The target is a quercetin dioxygenase-like cupin family protein from Alphaproteobacteria.

Target sequence: MSPSNPKTMTVSHPGKAVRSPEGVATAPFWVEMLLEGGDGENTAMRATLDPGTITRWHTHPKGQLLYVLSGRGLAQNEGGPVENLRAGDAVWFAPGERHWHGAANDSPFSYVSIQPSENGSAVEWLDHVERRP

Starting binder sequence: GESEESEDSRELRERIARTLEELLRMMMEVLRRIAEAEGRGDDEEARELREELEDLRDVYAVYFMMLNFA

Co-folded model of the target and the binder:
């Protein structure tokens, strides 16, 4: 199946969230697609993570803009410090930049992310995050 | 590039891909059942099956986005 952006205005109301695939994070999280898109087009999703849930390291071939809706989150690029995130914050991950993000240990975390696809790919999953020192 | 995908991340990608294939089979089966229900005039069953199909499509879209690299 080859997704593409809708050809006209659409309105997506909050609906059923889908449980994330097993193994992309330390625990399942809940995803609602906001915009499906094909090669060279934007995609967008809303995610909700329980406290302590963090993704694997991953990259996005065209980058990812993450905008925080609620709760407290964490993010880190390879070699950088862990950054704390709050509602209203935005994070840009550059194309190919290895990173992870997730919920703080004592707070849920919800965000919207926009990640354009390239050659049928919007994400490349890497290893799990090791325990933080 | 030169990065070597870990065995763990390769296994994750393969698992997601297998799930996508299974979701396609499930959606095809639900489509067949819809046709059968419609052939019997069972409008309530057909409606319930269409809701199931919509749910499966939503799951497929999420898994597809998270694999995307196939």

All structures and outcomes here are computed predictions, not measurements.

What happens when the binder takes on Ile16→Lys, Leu24→Phe, Met65→Leu and Asn68→Met? Ile16 rests on target Pro21, Met65 on target Met33 and Met45, and Asn68 shares a backbone hydrogen bond with target Ser121. Leu24 has no steady partner.

Prediction: The variant is expected to be a far weaker binder than the starting design, and it cannot be placed reliably on the target. Putting a charge against a nonpolar proline may contribute.

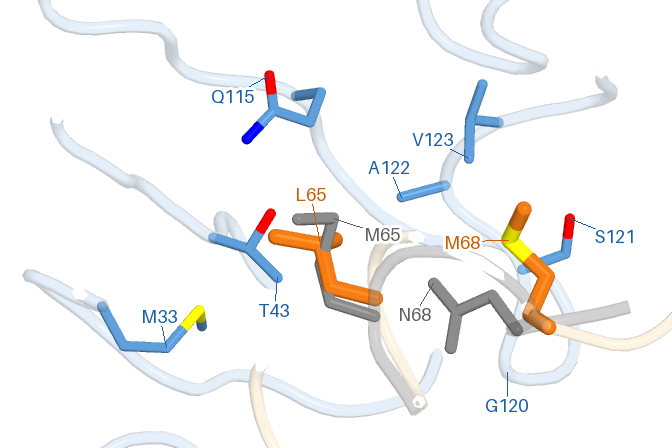
Met65→Leu and Asn68→Met near target Met33 and Ser121, with old side chains gray, new ones orange and target residues blue. Throughout, dashed lines are the polar contacts of just the one model drawn; the text counts only contacts that most of the models share.

How do Tyr60→Phe, Val62→Ile, Tyr63→Ser and Phe69→Lys fare? In the binder's second helix, Tyr60 makes no lasting contact, Val62 meets target Val18, Val31 and Met33, and Tyr63 covers target Pro21. In its tail, Phe69 grazes target Gly120 and Ser121.

Prediction: This set underperforms in silico. Ile62 keeps the same partners and Phe60 reaches target Met1, but Ser63 scarcely reaches the proline, a plausible cost of its short side chain.

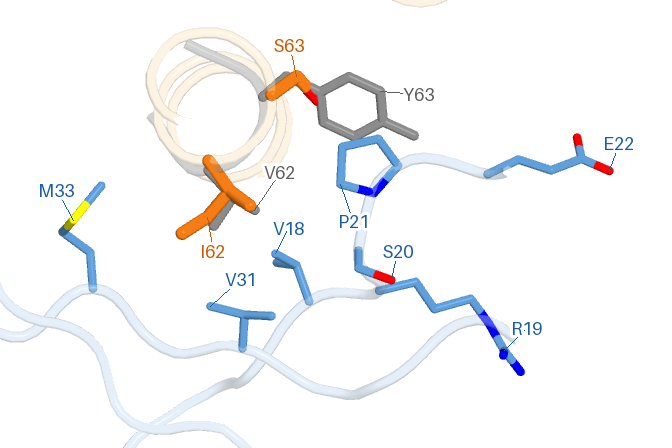
Val62→Ile and Tyr63→Ser beside target Val18, Pro21 and Val31.

What about Ser9→Met, Ala61→Met, Asn68→Gln and Phe69→Tyr? Ser9 touches target Leu126, Ala61 skims target Met33 and Glu36, and the two tail residues lie by the target's Ser121 loop.

Prediction: Together they are predicted to be harmless. Met9 adds target Trp125, Met61 meets target Pro3 and Glu36, and Tyr69 finds target Gln115 and Val123. Losing the backbone hydrogen bond at binder position 68 may offset these gains.

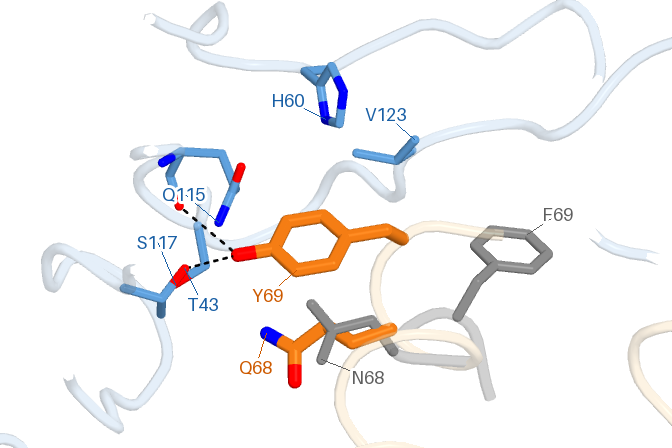
Phe69→Tyr and Asn68→Gln near target Gln115 and Val123, with the old binder overlaid on the new pose.

How does the interface respond to Ser9→Glu and Tyr63→Asp, at positions touching target Leu126 and Pro21, respectively?

Prediction: The design is predicted to bind worse. Both contacts survive, and Glu9 hydrogen-bonds to the backbone of target Asp127, but this brings like charges together. Repulsion there, or the cost of holding Asp63 against a nonpolar ring, could be responsible.

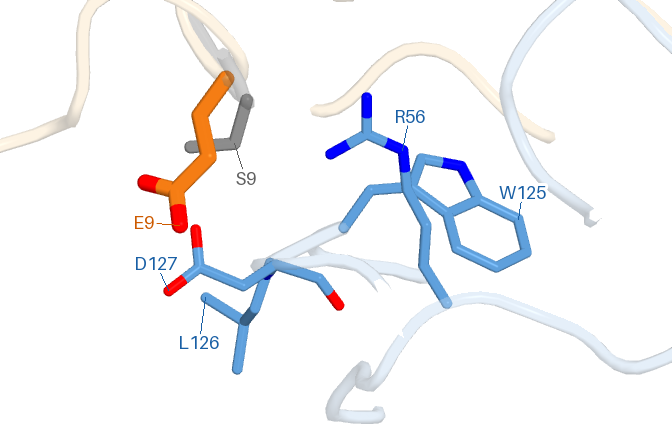
Ser9→Glu beside target Leu126 and Asp127.

What follows from Asp58→Asn, Ala61→Val, Tyr63→Gly and Asn68→Glu? The first two positions only brush the target, while Tyr63 lies on target Pro21 and Asn68 bonds to target Ser121.

Prediction: A weaker binder is expected. Val61 meets target Pro3 and Glu36, and Glu68 bonds to the backbone of target Gly120. Glycine leaves the proline largely uncovered and tends to destabilize helices, either of which might matter.

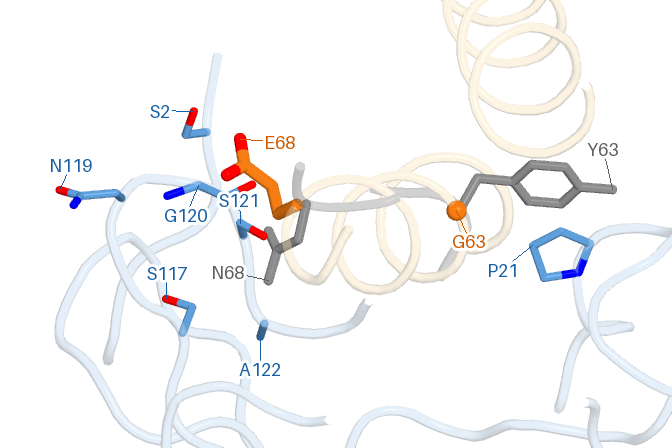
Asn68→Glu and Tyr63→Gly with target Pro21, Gly120 and Ser121.

Do Asp8→Ala, Tyr63→Glu, Leu67→Gln and Phe69→Lys shift the balance? Asp8 forms a salt bridge with target Arg56, Tyr63 covers target Pro21, and Leu67 and Phe69 skim the target loop from Gly120 to Val123.

Prediction: The combination is predicted to be harmless, despite losing the salt bridge. Glu63 still lies against the proline, perhaps through its nonpolar stem. Gln67 gains a backbone hydrogen bond to target Ser121 and Lys69 settles on target Gly120, which may compensate.

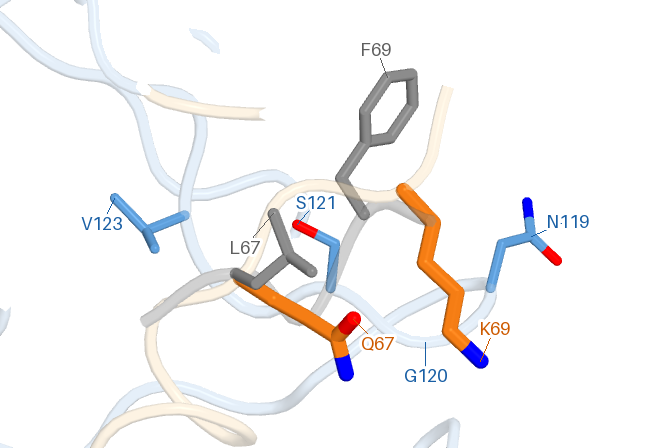
Leu67→Gln and Phe69→Lys along target Gly120, Ser121 and Val123.

What is the effect of Leu12→Val, Ala61→Ile, Val62→Ser and Asn68→Gln? Leu12 nestles among target Gly23, Val24, Arg56 and Trp125, and Val62 among target Val18, Val31 and Met33. Ala61 is peripheral, and Asn68 holds target Ser121.

Prediction: The variant underperforms badly in silico, with no dependable bound arrangement. Shrinking Leu12 while making position 62 polar probably weakens both helices' hold on nonpolar surface.

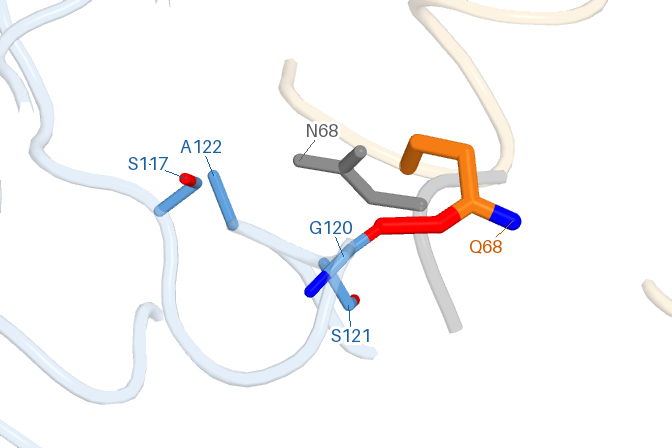
Asn68→Gln near target Gly120, Ser121 and Ala122.

Where do Ser9→Phe, Leu12→Asp, Phe64→Ile and Met66→Tyr lead? Ser9 touches target Leu126, Leu12 the target's Val24 patch, and Phe64 target Pro3. Met66 sits against target Pro21, Phe29 and Met45, its backbone bonded to target Trp125.

Prediction: Binding is predicted to be far worse, and no trustworthy complex emerges. Burying aspartate's charge or tyrosine's hydroxyl among nonpolar groups could be costly.

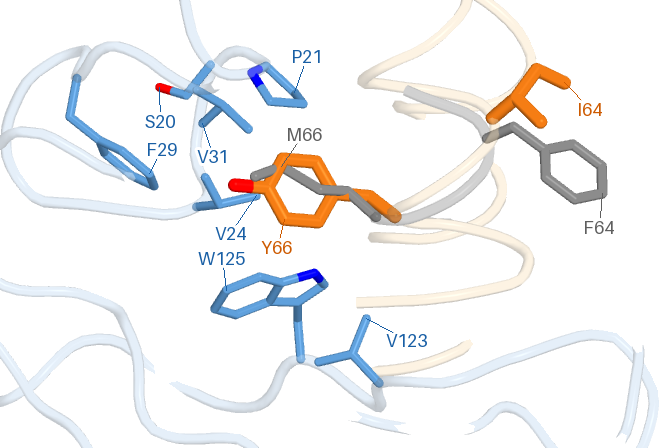
Met66→Tyr and Phe64→Ile with target Pro21, Phe29 and Trp125.

And Ile16→Asp, Val59→Ala, Val62→Glu and Met66→Gln? Ile16 and Met66 share target Pro21, while both valines touch target Val18.

Prediction: These substitutions are predicted to be very harmful, leaving the binder's position uncertain. The likely reason is that polar groups shed water at a cost that this greasy surface cannot repay.

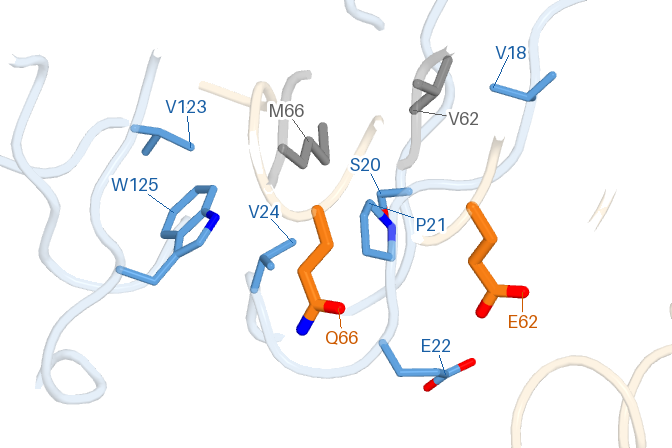
Met66→Gln and Val62→Glu near target Val18, Pro21 and Trp125.

Do Leu24→Ile and Phe69→Leu matter? Leu24 has no regular target contact, and Phe69 just brushes target Gly120 and Ser121.

Prediction: The pair performs about the same in silico. Leu69 rests on target Gly120, apparently too small a change to count.

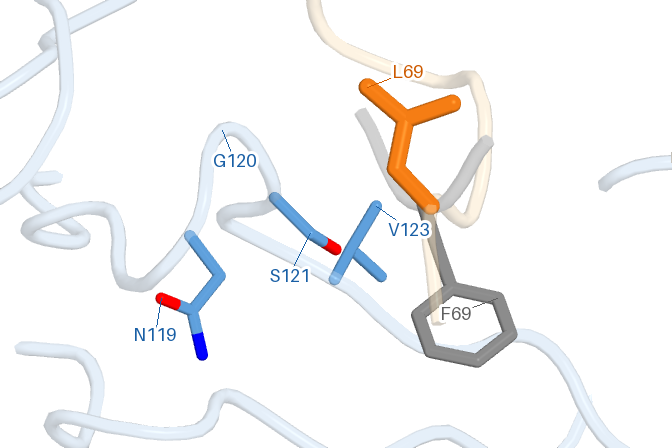
Phe69→Leu beside target Gly120 and Ser121.

What comes of Arg15→Asn and Met65→Tyr? Arg15 hydrogen-bonds to the backbone of target Glu22, and Met65 leans on target Met33 and Met45.

Prediction: The change is predicted to be harmless. Asn15 lets go of the target, while Tyr65 contacts target Met33, Glu36 and Thr43 and bonds to the backbone of target Gly37. There seems to be room for a ring here.

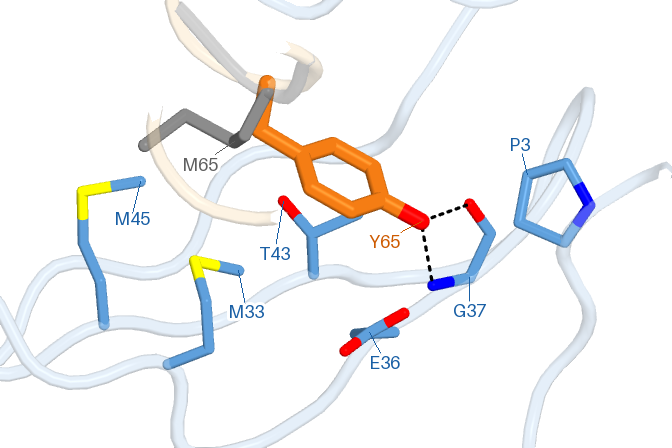
Met65→Tyr among target Met33, Glu36, Gly37 and Thr43.

How about Val59→Phe and Phe64→Lys, where the old residues touch target Val18 and Pro3, respectively?

Prediction: The design is expected to bind about as well. Phe59 keeps its partner, while Lys64 only grazes target Gly120. Binder Asn68 gains a hydrogen bond to target Trp125, possibly balancing the lost packing.

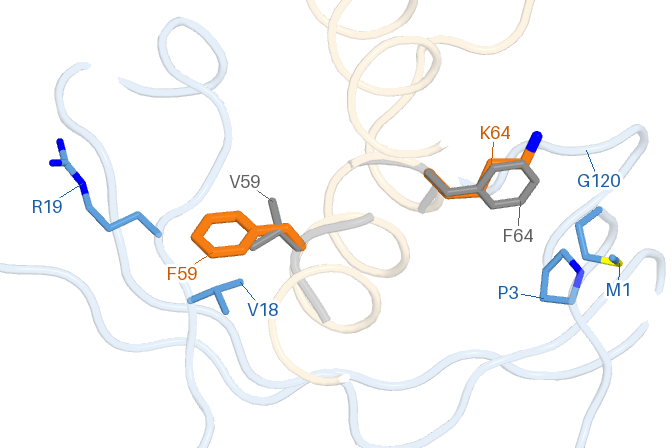
Val59→Phe and Phe64→Lys with target Pro3, Val18 and Gly120.

What do Arg15→Thr and Arg57→Lys do? Of these arginines, only Arg15 holds the target, at the backbone of target Glu22.

Prediction: They are predicted to be harmless, and the starting design remains the best design so far. Neither new residue engages the target, again suggesting that the Arg15 bond is dispensable.

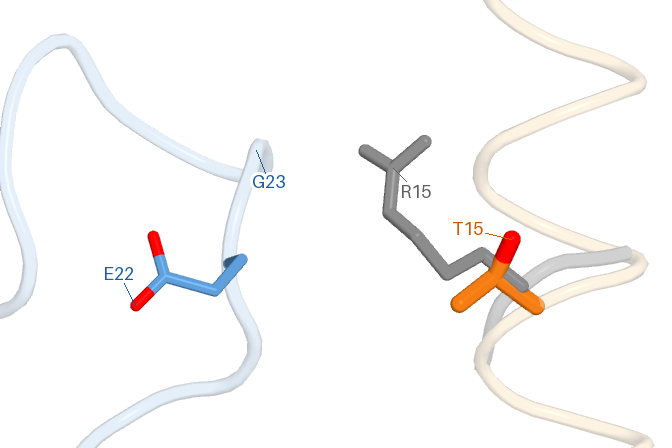
Arg15→Thr near target Glu22 and Gly23.

What happens with Ser9→Val, Asp55→Thr, Met66→Phe and Asn68→Pro? Ser9 touches target Leu126, Asp55 forms a salt bridge with target Lys16, Met66 meets target Pro21, Phe29 and Met45, and Asn68 bonds to target Ser121.

Prediction: This variant outperforms the start in silico, and all four substitutions carry forward. Phe66 keeps methionine's contacts and adds packing against target Val31 and Trp125, while Val9 and Pro68 also press on that tryptophan. The salt bridge disappears, and the backbone of binder Phe69 now bonds to target Ser121. Fuller nonpolar packing probably explains the gain, though no substitution is tested alone.

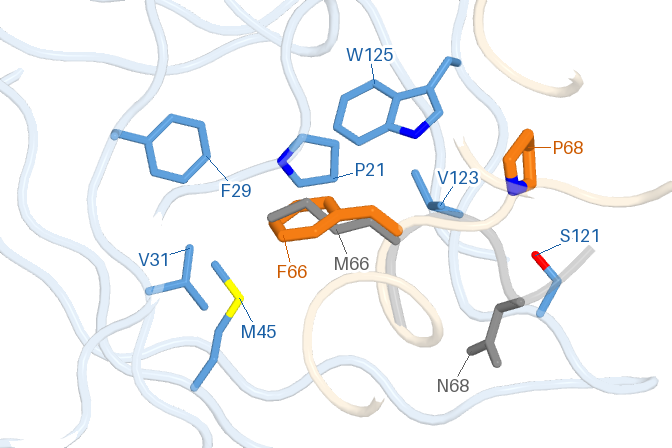
Met66→Phe and Asn68→Pro with target Phe29, Val31 and Trp125.

How does this new design respond to Phe64→Lys and Phe69→Lys? Phe64 touches target Pro3, and Phe69 now lies against target Pro61 and Ser121.

Prediction: The pair is predicted to be helpful and joins the best design so far. Lys64 hardly meets the target, while Lys69 contacts target Asn119 and Ser121 and keeps the backbone bond. The contacts offer no clear explanation, although lysines may suit an exposed edge near acidic target residues.

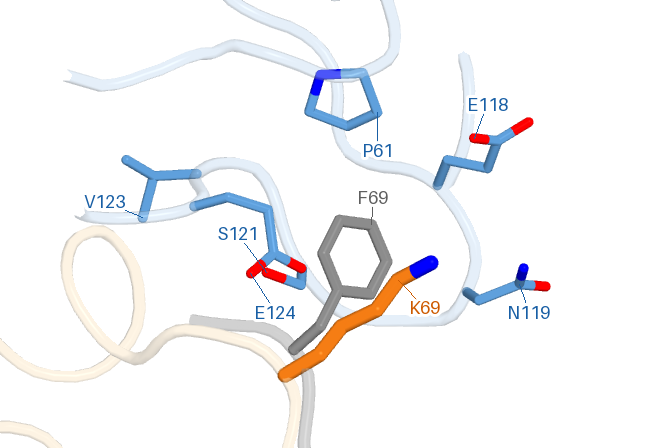
Phe69→Lys near target Glu118, Asn119, Ser121 and Glu124.

Do Asp8→Ser and Asp58→Ala make a difference? Asp8 pairs with target Arg56, and Asp58 skims target Lys16 and Val18.

Prediction: Binding is expected to be about the same, and neither is kept. Ser8 gives up the salt bridge, but the backbone of binder Glu7 bonds to the same arginine, perhaps standing in for it.

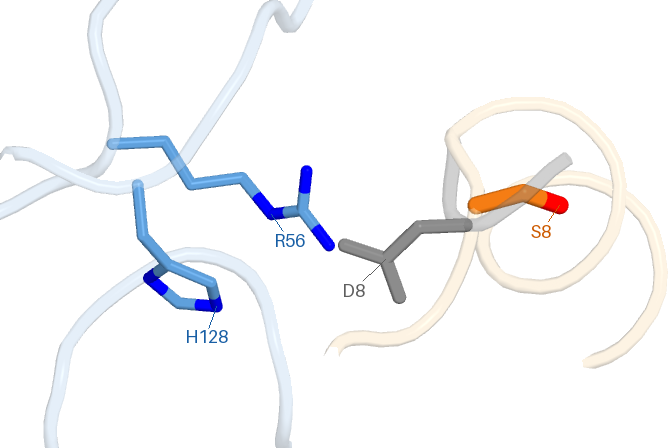
Asp8→Ser beside target Arg56 and His128.

What results from Asp8→Glu, Leu12→Phe, Met65→Trp and Phe66→Trp? Asp8 and Leu12 both meet target Arg56, Met65 now touches target Met33, Thr43 and Gln115, and Phe66 occupies the pocket around target Phe29.

Prediction: A much weaker binder is expected. The tryptophans reach additional target residues, including His60 and Ser20, but binder Val9 loses target Trp125 and binder Leu67 loses its backbone bond to target Ser121. Glu8 keeps the salt bridge yet approaches the like charge of target Asp127. The added bulk may distort the fit.

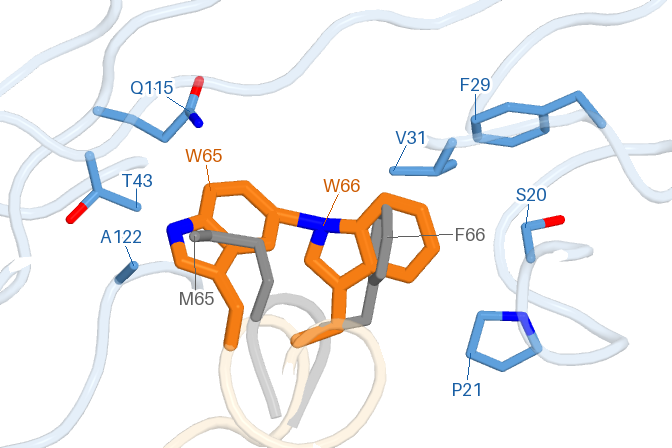
Phe66→Trp and Met65→Trp among target Pro21, Phe29, Thr43 and Gln115.

What about Arg40→Ala and Arg47→Ala, one in each binder helix and neither in steady contact with the target?

Prediction: Both together are predicted to be harmless, but are not retained. The alanines also stay clear of the target, which likely explains the result.

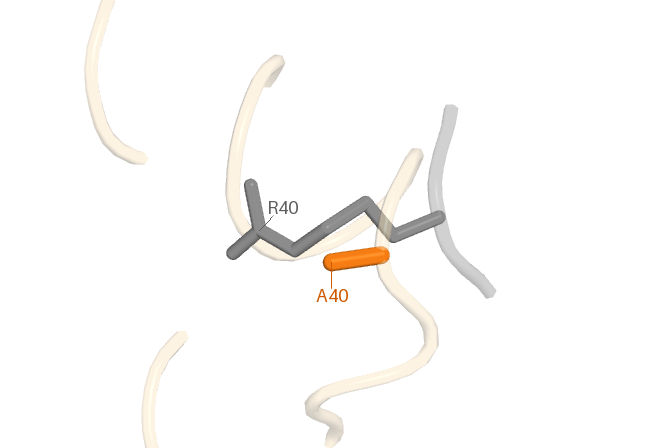
Arg40→Ala, with no target residue close enough to draw.

How do Glu54→Asp and Asp58→Ala fare? Glu54 lacks a consistent partner, and Asp58 lightly touches target Lys16 and Val18.

Prediction: The variant roughly matches the best design so far in silico and does not replace it. Asp54 stays unengaged and Ala58 merely grazes target Val18, so both positions seem peripheral.

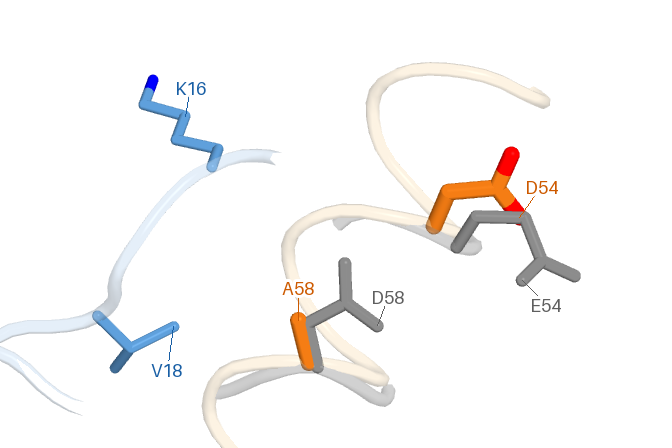
Asp58→Ala and Glu54→Asp near target Lys16 and Val18.

The overall best design carries Ser9→Val, Asp55→Thr, Phe64→Lys, Met66→Phe, Asn68→Pro and Phe69→Lys. It is predicted to bind far better than the start, with a confidently modelled interface.

Final binder sequence: GESEESEDVRELRERIARTLEELLRMMMEVLRRIAEAEGRGDDEEARELREELETLRDVYAVYKMFLPKA

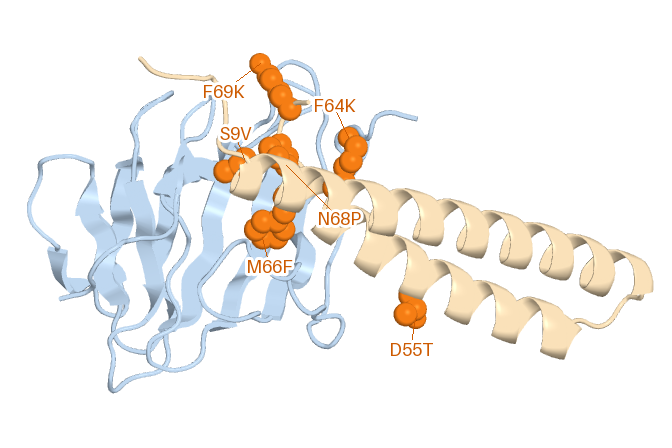
The final complex, with the target pale blue, the binder pale orange and side chains that differ from the start as orange spheres.

The predictions favor a binder that covers this target's nonpolar surface with closely fitted hydrophobic side chains. At the center, Phe66 sits among target Pro21, Val24, Phe29, Val31, Met45 and Trp125, while binder Val9, Leu12 and Pro68 also surround that tryptophan. Binder Ile16 and Tyr63 cover target Pro21, and binder Val59 and Val62 cover target Val18. Binder position 65 accepts methionine or tyrosine against target Met33. At the edge, the favored design has lysines at 64 and 69, with backbone hydrogen bonds from Leu67 and Lys69 to target Ser121. The polar contacts of binder Asp8, Arg15 and Asp55 appear expendable.

Because the substitutions come in groups, what to avoid is an inference. The predictions disfavor designs with charged or polar side chains at binder positions 12, 16, 62 and 66, short ones at 63, or glutamate at 9 beside target Asp127. Size also seems to matter: every set that replaces Leu12 is predicted to bind far worse, including the one that enlarges it alongside tryptophans at 65 and 66.